# Substitutions in an antibody Fv modelled against a BrnT family toxin

The target, a bacterial BrnT family toxin: MKLVWDTQKRNKNLQKHGLAFEDADQVFMRPTLEFLDDRFEYGEDRWIAIGMLGVQCVALVYTEQGEALRVISMRKATKEEQNAYEKAVLF

The starting Fv: VH: EVKLEESGGGLVQPGGSMKLSCVASGITFGNILMSWVRQSPEKGLEWVAEIFIKTDNYATHYAASVKGRFTISRDDSKSSVYLQMNNLRPEDTGIYYCTTSDRYLRTSTYWGQGTSLTVSS VL: DIVLTQSPASLAVSLGQRATISCRASESIGRGYRNQMNWFQQRPGQPPKLLIYAIKRLESGVPARFSGSGSGTDFSLNIHPMEEDDTAMYFCQQGVGRPQTFGGGTKLEIK

Computed backbone of the complex, before any changes:
């Protein structure tokens, strides 16, 4: 799996959320709960992946770009997102 | 106990208009996505429209077959969702269900009893 | 749109036996764990009721004799043992693609 990103967005995300886009491949190596982000019209399909980075449940936003995934943001999952992940994936 | 009660269905001529209403109880309505799903013998179950919550700027989505003719809206103070249907066609005939939607599971979790719409001359 | 094709259209099963209903998607529902393949039961005169979400997870209050499985384009609902109350229409539904879509339904009845 090849990951790409915009360097400025990567740096802003790290500053804001404490999570590096370089770690996103670890999230995809474990089970994820994925769905389209329908909150806005982005001009492209944006996916939300709820998954695990170590012991932390995270929400990762990405788009498909050829055979690569372009990472847009990554943050700690909300309690609601964690509950949905557990319900759909773990139990 | 979650209850969804639809109203407003009936008989209407092609080209006409109708507004469906759905009142919810037993939930925190402002935190729940709402949808309309219809059912007919010819087409089966068909998702029609969905409306998101206030923190999502009340984003809406429509099936291609109804886009531009139907408008979903909600009034959180009345725990209600509405479907304004304009320029109705015979293929819009069916039972219309109000549903709660789950954004993570992408499915309809609670359903009303349905209200019947017939579009016929 | 992702088309869901259910088979068979109608199925009769003896009490205590196994019922299996198939749902095929026109596109793979399988990049990552894009797992929003769900199953509904609709008894006569009633609205649909969610049975199974995320391919195999039972909705609260649904008996363990119901199970779901599948991946890619091929999915199944299994009922074992078949009971009288299971006479109904069954629908698969996907929420992976835009828009969400339903299968055409399978009528299940006691033989």
């Amino acid at each position: 799996m090849k990951l790409v990103w915009d360097t400025q967005k990567r740096n802003k995300n790290l500053q804001k959320h404490g999570l590096a886009f370089e770690d996103a491949d670890q999230v995809f190596m474990r089970p994820t709960l994925e769905f389209l982000d329908d909150r806005f019209e982005y001009g492209e399909d944006r996916w939300i992946a709820i998954g695990m980075l170590g012991v932390q449940c995270v929400a990762l936003v990405y788009t498909e770009q050829g055979e690569a995934l372009r990472v847009i943001s990554m943050r700690k999952a909300t309690k609601e997102e964690q509950n949905a992940y557990e319900k759909a994936v773990l139990f | 106990e979650v209850k969804l009660e639809e109203s407003g269905g009936g008989l209407v001529q092609p080209g006409g208009s109708m507004k469906l209403s759905c009142v919810a109880s037993g939930i925190t309505f402002g935190n729940i996505l709402m949808s309309w799903v219809r059912q007919s013998p010819e087409k089966g179950l068909e998702w029609v429209a969905e409306i998101f919550i206030k923190t999502d700027n009340y984003a809406t989505h429509y099936a291609a077959s109804v886009k531009g003719r139907f408008t979903i809206s909600r009034d959180d103070s009345k725990s209600s969702v509405y479907l304004q249907m304009n320029n109705l066609r015979p293929e819009d005939t069916g039972i219309y269900y109000c549903t709660t939607s789950d954004r993570y599971l992408r499915t309809s979790t609670y359903w009303g009893q349905g209200t019947s719409l017939t579009v016929s001359s | 749109d992702i088309v869901l094709t259910q088979s068979p259209a109608s199925l009769a099963v003896s009490l205590g036996q196994r019922a299996t209903i198939s749902c095929r998607a026109s596109e793979s529902i399988g990049r990552g764990y894009r797992n929003q393949m769900n199953w509904f039961q609709q008894r006569p005169g009633q609205p649909p009721k969610l049975l199974i979400y995320a391919i195999k997870r039972l909705e609260s209050g649904v008996p363990a004799r119901f199970s779901g499985s599948g991946s890619g384009t091929d999915f199944s609902l299994n009922i074992h043992p078949m009971e009288e109350d299971d006479t109904a229409m069954y629908f698969c539904q996907q929420g992976v693609g835009r828009p969400q879509t339903f299968g055409g339904g399978t009528k299940l009845e006691i033989k």

The site combined a stretch of strand (Leu33 to Leu36) and the neighbouring Trp47, Tyr62 and Glu64, a charged loop carrying Asp38 and Arg39, and a helix leading to the terminal Phe91. Target residues have no prefix, while H: and L: mark the binder's heavy and light chains, each numbered sequentially.

Every structure and binding outcome here was computed, not measured. Each design was built from, and compared with, the best one so far, called the parent sequence.

## Design 1: H:Arg103 to Leu, H:Leu105 to Ala, L:Arg31 to Tyr

Under these substitutions, predicted binding was far worse, and the starting Fv remained the parent sequence. In CDR-H3, H:Arg103 had sat near the like-charged Arg39, and H:Leu105 had grazed Lys87 and Ala88. In CDR-L1, L:Arg31 had formed a salt bridge with Glu64. None of the replacements made steady contact, and the pose shifted. Removing a possible repulsion apparently did not offset the losses, though no one substitution could be blamed.

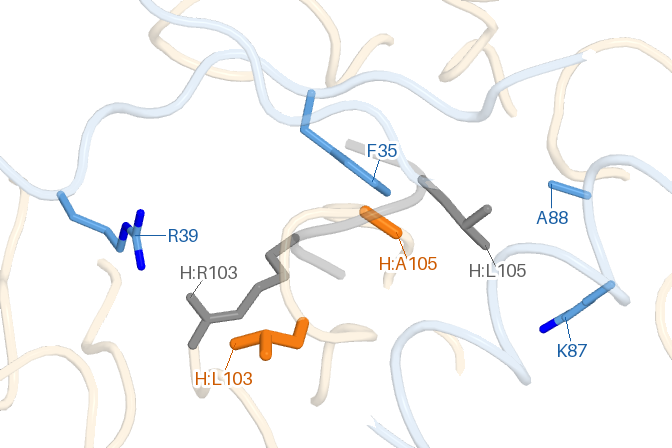
H:Leu105 to Ala and H:Arg103 to Leu with Phe35, Arg39, Lys87 and Ala88, showing old side chains in gray, new ones in orange and target residues in blue. These views use one predicted model apiece and draw its polar contacts as dashes; some don't hold up in repeat predictions, and the text doesn't count them.

## Design 2: H:Phe52 to Arg

This CDR-H2 substitution was a probable wash for binding and was not kept. Arginine lay against Asp38 and Arg39 much as the ring had, suggesting that its long chain and flat guanidinium group could cover the same loop surface.

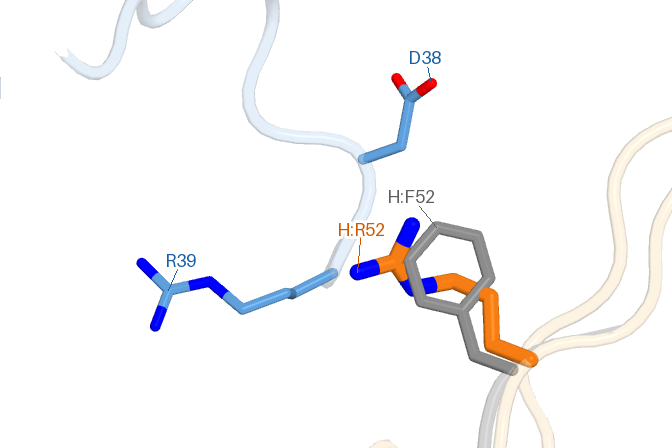
H:Phe52 to Arg beside Asp38 and Arg39.

## Design 3: L:Tyr33 to Gly

The glycine variant was predicted to be a better binder and became the parent sequence. The CDR-L1 tyrosine had rested on Pro31 and Thr32. Glycine instead hydrogen-bonded through its backbone to Thr32 and to the backbone of Glu34. Losing the side chain probably let the loop approach the target strand closely enough to pair with it.

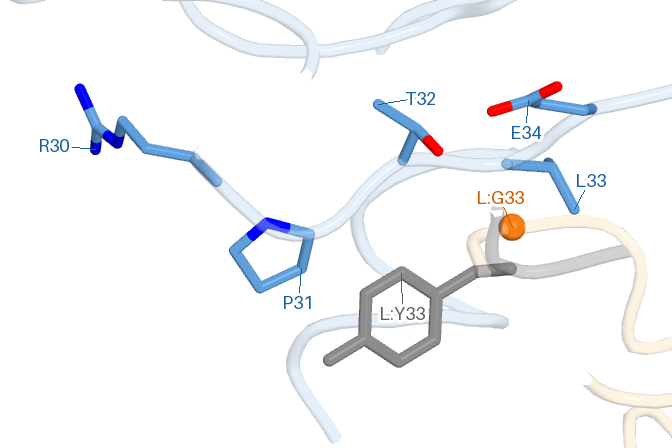
L:Tyr33 to Gly beside the target segment from Arg30 to Glu34.

## Design 4: L:Arg57 to Lys

With lysine at this CDR-L2 position, modelled binding was about the same, so the parent sequence stood. Arginine had hydrogen-bonded to the backbones of Ala88, Val89 and Phe91, whereas lysine bonded only to Phe91 and still leaned against it. One positively charged donor at the target's terminus seemed to suffice.

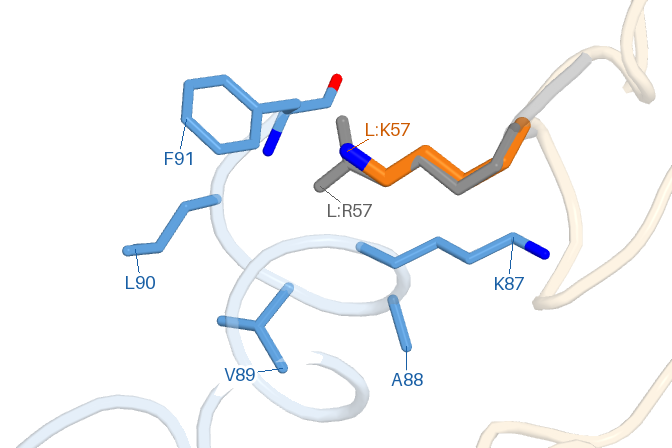
L:Arg57 to Lys beside the target's tail, Lys87 to Phe91.

## Design 5: L:Gly97 to Ser

According to the structural model, this substitution left binding essentially unaffected, and it was not adopted. The CDR-L3 glycine had made no steady contact, and serine merely brushed Leu36, a nonpolar partner with little to offer a hydroxyl.

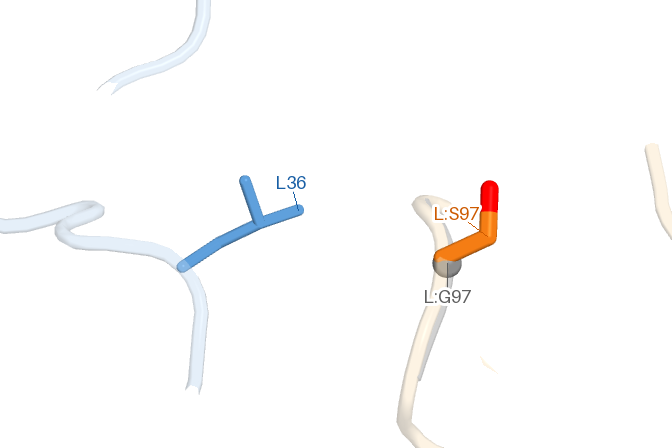
L:Gly97 to Ser near Leu36.

## Design 6: L:Arg34 to Leu

Relative to the parent sequence, leucine made the Fv a poorer predicted binder and was dropped. The CDR-L1 arginine had formed salt bridges with Glu34 and Glu64, hydrogen-bonded to Tyr62 and lain against Trp47. Leucine did none of this, and the backbone pairing of L:Gly33 with Glu34 also went. New contacts from L:Ile29 to Trp47 and L:Arg31 to Phe28 did not compensate. This acidic, aromatic patch appeared to need arginine's reach and charge.

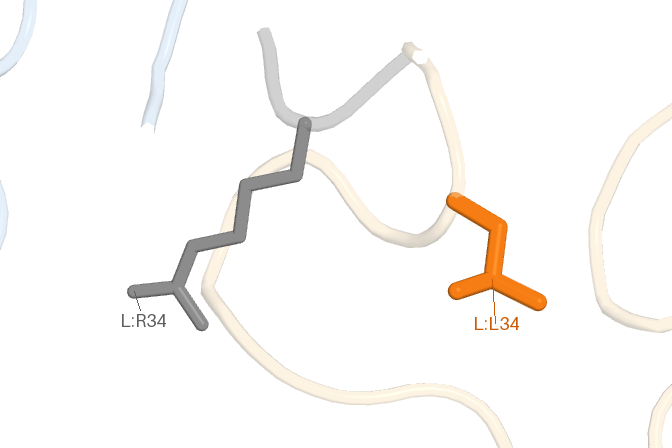
L:Arg34 to Leu with the old binder laid onto the new pose, where no target residue was close enough to draw.

## Design 7: H:Tyr104 to Phe, L:Gly33 to Asp, L:Arg98 to Pro

Under this combination, computed binding was far worse, and nothing was carried forward. H:Phe104 kept most of the tyrosine's packing but lost its hydrogen bond to Glu80. L:Asp33 bonded to Thr32 but gave up the pairing with Glu34 and put a negative charge beside it. In CDR-L3, L:Pro98 still touched Leu36 but lost the salt bridges to Asp38 and Asp45. Any of these could have contributed.

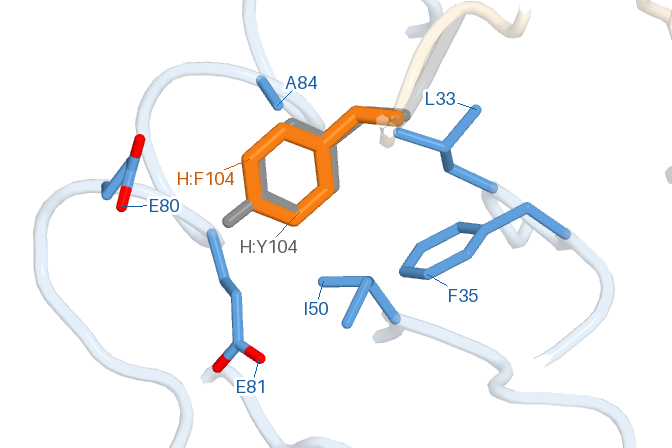
H:Tyr104 to Phe among Leu33, Phe35, Ile50, Glu80, Glu81 and Ala84.

## Design 8: H:Phe52 to Lys, H:Leu105 to Phe, L:Gly33 to Lys, L:Gln36 to Val

The effect of this set on binding was a probable large impairment, so it was discarded. H:Lys52 formed a salt bridge with Asp38 but left Arg39, while H:Phe105 traded Lys87 for Leu33 and Ala88. In CDR-L1, L:Lys33 and L:Val36 both lost hydrogen bonds to the Glu34 backbone, and elsewhere L:Arg98 lost its salt bridge with Asp38. The loosened hold on the strand was a plausible but unisolated cause.

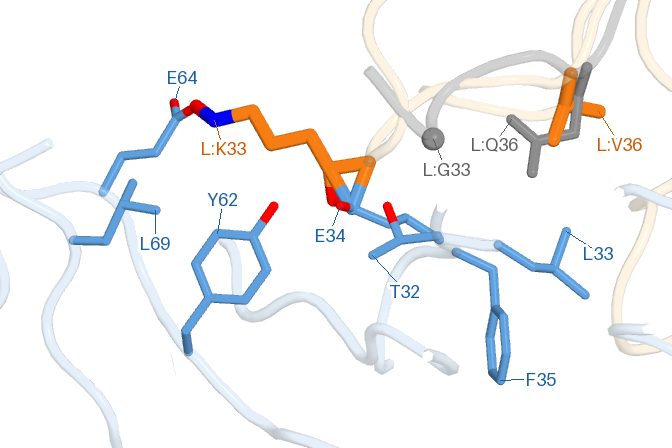
L:Gly33 to Lys and L:Gln36 to Val near Thr32 to Phe35, Tyr62, Glu64 and Leu69.

## Design 9: H:Phe52 to Lys

On its own, the lysine variant was a worse predicted binder than the parent sequence and was set aside. It gained a salt bridge with Asp38 but lost the ring's packing against Asp38 and Arg39, and H:Asp56 also left Arg39. Since arginine had preserved the packing at position 52 and been tolerated, surface coverage probably mattered more here than charge.

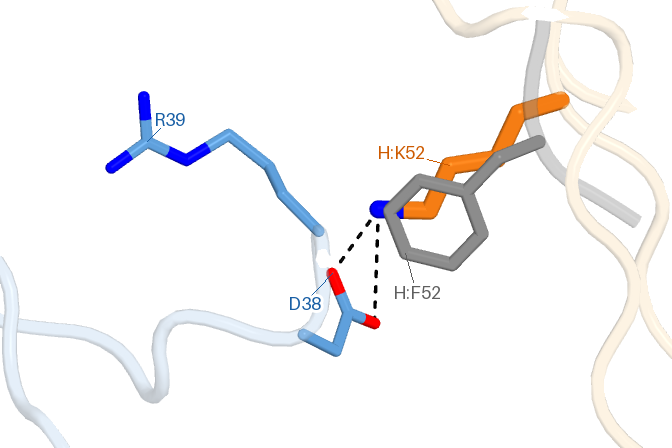
H:Phe52 to Lys beside Asp38 and Arg39.

## Design 10: H:Phe52 to Leu, H:Leu105 to Pro, L:Asn35 to Trp, L:Arg57 to Tyr

With these four in place, binding was expected to be far weaker, and the parent sequence stayed. The original residues had met the Asp38 loop, Lys87 and the target's tail, with L:Asn35 of CDR-L1 just reaching Leu33 and Ala88. The variant could not be placed reliably on the target, so contacts could not explain the result.

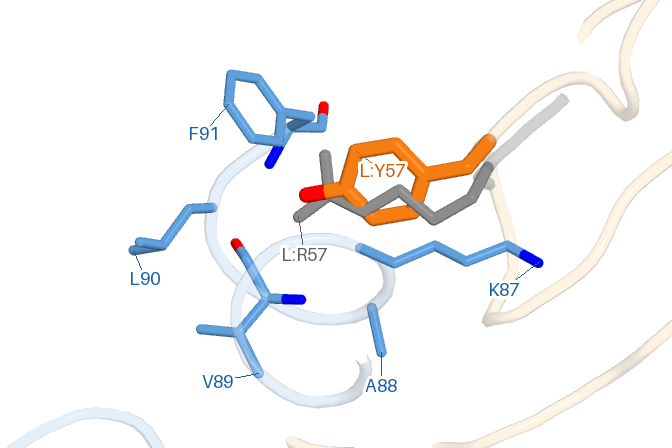
L:Arg57 to Tyr near Lys87 to Phe91, with the variant laid onto the earlier design's pose.

## Design 11: H:Phe52 to Leu, H:Ala59 to Pro, H:Tyr104 to Ser, H:Leu105 to Phe

According to the model, these substitutions greatly decreased binding, and none was kept. The Fv took a different pose, with H:Leu52 and H:Phe105 against Val89 and H:Pro59 moved from the Asp38 loop to the fringe of Leu90. H:Ser104 retained none of the tyrosine's contacts. Losing aromatic rings at both 52 and 104 may have unseated the heavy chain.

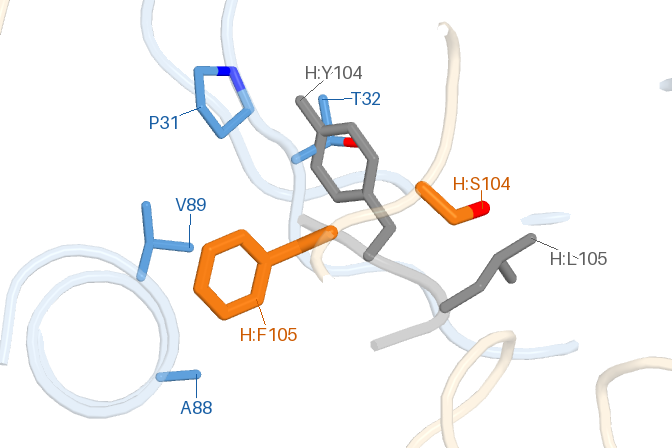
H:Tyr104 to Ser and H:Leu105 to Phe near Pro31, Thr32, Ala88 and Val89, with the old binder laid onto the new pose.

## Design 12: H:Asn57 to Gln, H:Arg106 to His, L:Arg57 to Ala, L:Arg98 to Val

Relative to the parent sequence, this set gave a poorer predicted binder and was dropped. L:Ala57 could not hydrogen-bond to the target's tail, and L:Val98 kept Leu36 but lost the salt bridges to Asp38 and Asp45. In CDR-H3, H:His106 only skimmed Phe35, where arginine had packed, and H:Gln57 lost a marginal touch on Phe40. Removing three arginines from a largely acidic site probably hurt, though their shares were unresolved.

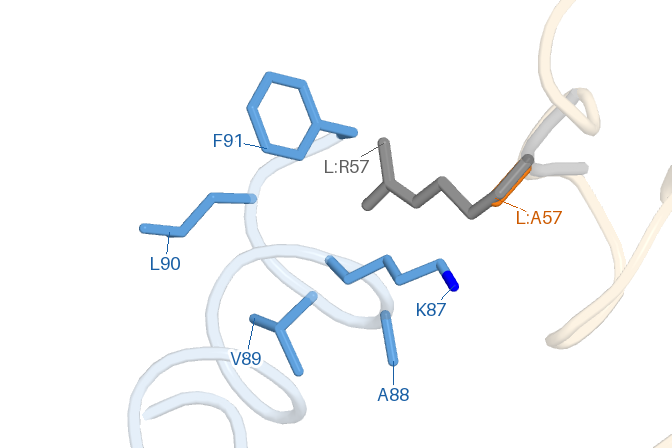
L:Arg57 to Ala near Lys87 to Phe91.

## Design 13: H:Leu105 to Phe, L:Asn35 to Leu, L:Arg57 to Lys

Under these substitutions, predicted binding was better, and all three entered the parent sequence. Where leucine had reached only Lys87, H:Phe105 spanned Leu33, Ala84, Lys87 and Ala88, between strand and helix. L:Leu35 sat lightly at the edge of that patch, L:Lys57 held Phe91, and H:Arg106 left Phe35 for a salt bridge with Asp38.

L:Lys57 alone had been neutral, so better nonpolar filling was the likelier explanation. H:Phe105 was never tested alone, however, and had not rescued designs 8 or 11.

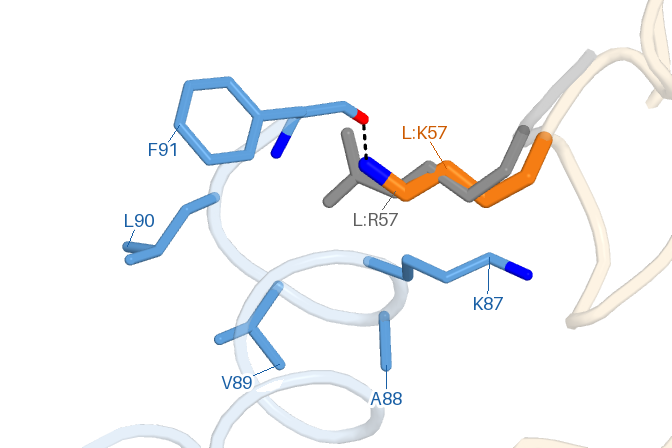
L:Arg57 to Lys beside Lys87 to Phe91.

## Design 14: H:Thr55 to Ser, L:Ile29 to Leu, L:Gly32 to Glu, L:Lys57 to Arg

This combination was a probable improvement in binding and became the parent sequence. H:Ser55 in CDR-H2 and L:Leu29 and L:Glu32 in CDR-L1 made no steady target contact. L:Arg57 regained the backbone hydrogen bonds to Ala88 and Val89, while L:Arg31 gained contact with Phe28 and a salt bridge with Glu34. Because arginine and lysine had been equivalent in design 4, an indirect adjustment of CDR-L1 may have contributed, but no substitution was isolated.

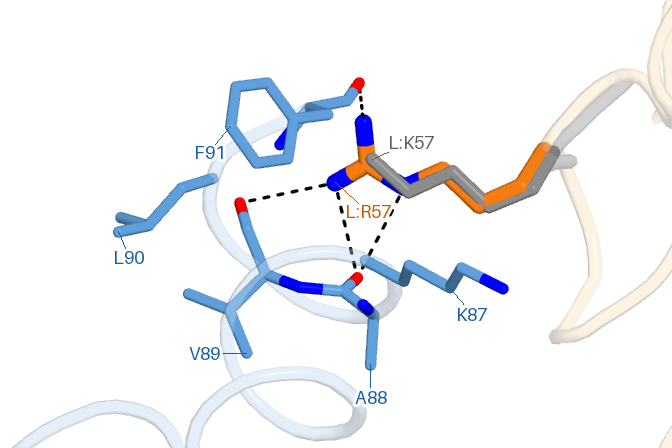
L:Lys57 to Arg beside Lys87 to Phe91.

## Design 15: H:Tyr104 to Asn

The asparagine variant was predicted to be a far worse binder than the parent sequence and was discarded. Tyrosine had nestled among Phe35, Glu80, Glu81 and Ala84 and hydrogen-bonded to Glu80. With asparagine the pose shifted, leaving the residue only glancing off Arg30 and Pro31. As serine had hinted, a small polar side chain seemed unable to replace the ring as an anchor.

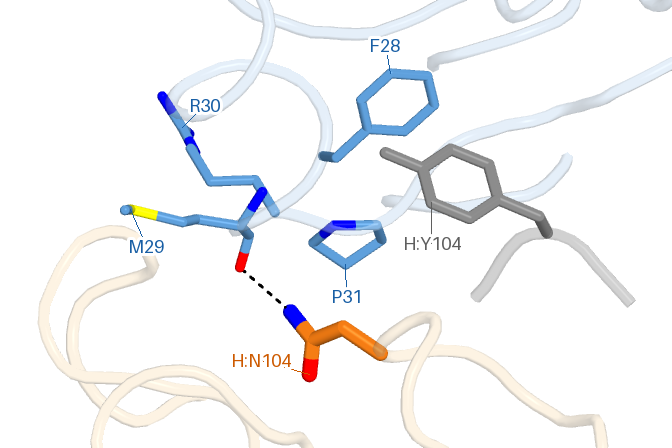
H:Tyr104 to Asn near Phe28 to Pro31, with the old binder laid onto the new pose.

## Design 16: L:Gln36 to Ile

With isoleucine in place, modelled binding was weaker, so glutamine stayed. Its amide had hydrogen-bonded to the Glu34 backbone, whereas isoleucine only brushed Phe35. H:Tyr104 also lost its bond to Glu80. Like valine in design 8, isoleucine had no polar group for the strand, which probably explained the loss.

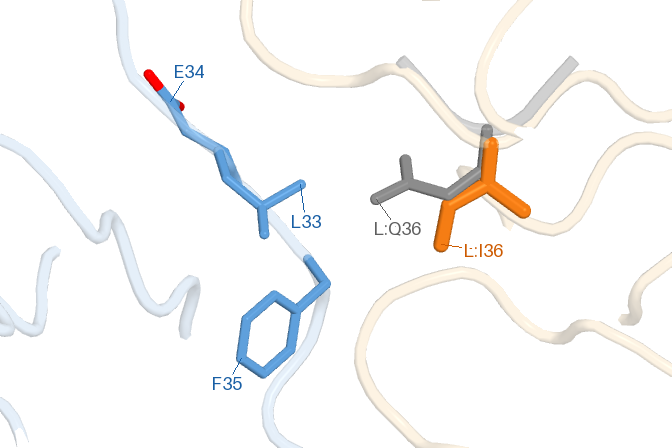
L:Gln36 to Ile beside Leu33, Glu34 and Phe35.

## Design 17: L:Gly33 to Arg, L:Arg34 to Val, L:Val96 to Met, L:Gly97 to Asp

According to the model, this set sharply decreased binding and was not kept. L:Arg33 took over the interactions with the Glu34 side chain and Tyr62 but lost the backbone pairing. L:Val34 lay against Leu33 and Ala88 and paired with the Thr32 backbone, giving up Glu64 and Trp47. In CDR-L3, L:Met96 hardly reached Trp47, which valine had packed against, and L:Asp97 sat near the like-charged Asp45. The relocated arginine apparently could not make up for these combined costs.

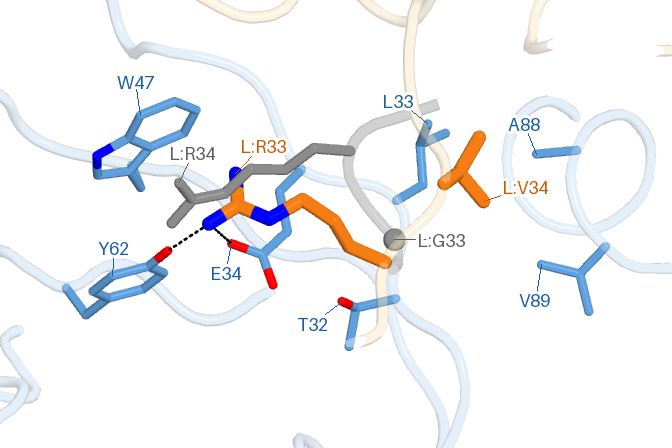
L:Arg34 to Val and L:Gly33 to Arg near Thr32 to Glu34, Trp47, Tyr62, Ala88 and Val89, with the old binder laid onto the new pose.

## The final sequence

Design 14 was the best overall, with a confidently modelled interface and far better predicted binding than the start. It carried H:Thr55 to Ser, H:Leu105 to Phe, L:Ile29 to Leu, L:Gly32 to Glu, L:Tyr33 to Gly and L:Asn35 to Leu.

Its sequence: VH: EVKLEESGGGLVQPGGSMKLSCVASGITFGNILMSWVRQSPEKGLEWVAEIFIKSDNYATHYAASVKGRFTISRDDSKSSVYLQMNNLRPEDTGIYYCTTSDRYFRTSTYWGQGTSLTVSS VL: DIVLTQSPASLAVSLGQRATISCRASESLGREGRLQMNWFQQRPGQPPKLLIYAIKRLESGVPARFSGSGSGTDFSLNIHPMEEDDTAMYFCQQGVGRPQTFGGGTKLEIK

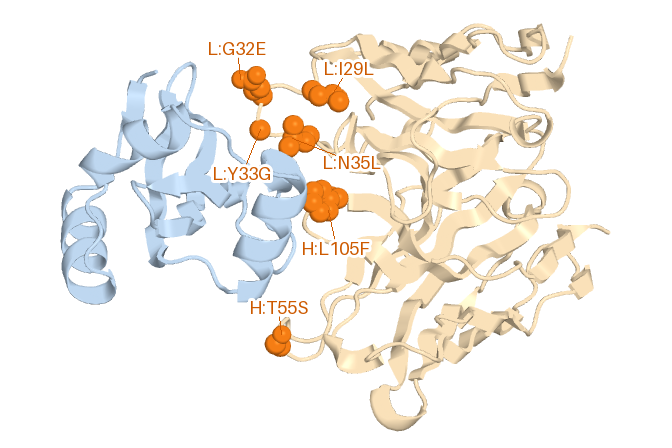
The whole final complex, with the target in pale blue, the binder in pale orange and side chains that differ from the start as orange spheres.

## What this target wants from a binder

Along the strand, the predictions favored L:Gly33 for backbone pairing with Glu34, L:Gln36 as a hydrogen-bonding partner for the same backbone, and L:Arg34 for Glu34, Glu64, Tyr62 and Trp47. Between strand and helix they favored a large aromatic anchor, H:Tyr104, probably helped by H:Phe105. The Asp38 and Arg39 loop suited a broad, flat side chain at H:52, either Phe or Arg, and the tail accepted Arg or Lys at L:57. L:Arg31, L:Arg98 and H:Arg106 supplied further salt bridges, though they were only ever replaced in combinations.

The predictions argued against small polar residues at H:104, aliphatic ones at L:34 or L:36, lysine at H:52 and a bulky ring at L:33. Less certainly, they also disfavored stripping out arginines or placing acidic side chains beside Glu34 and Asp45.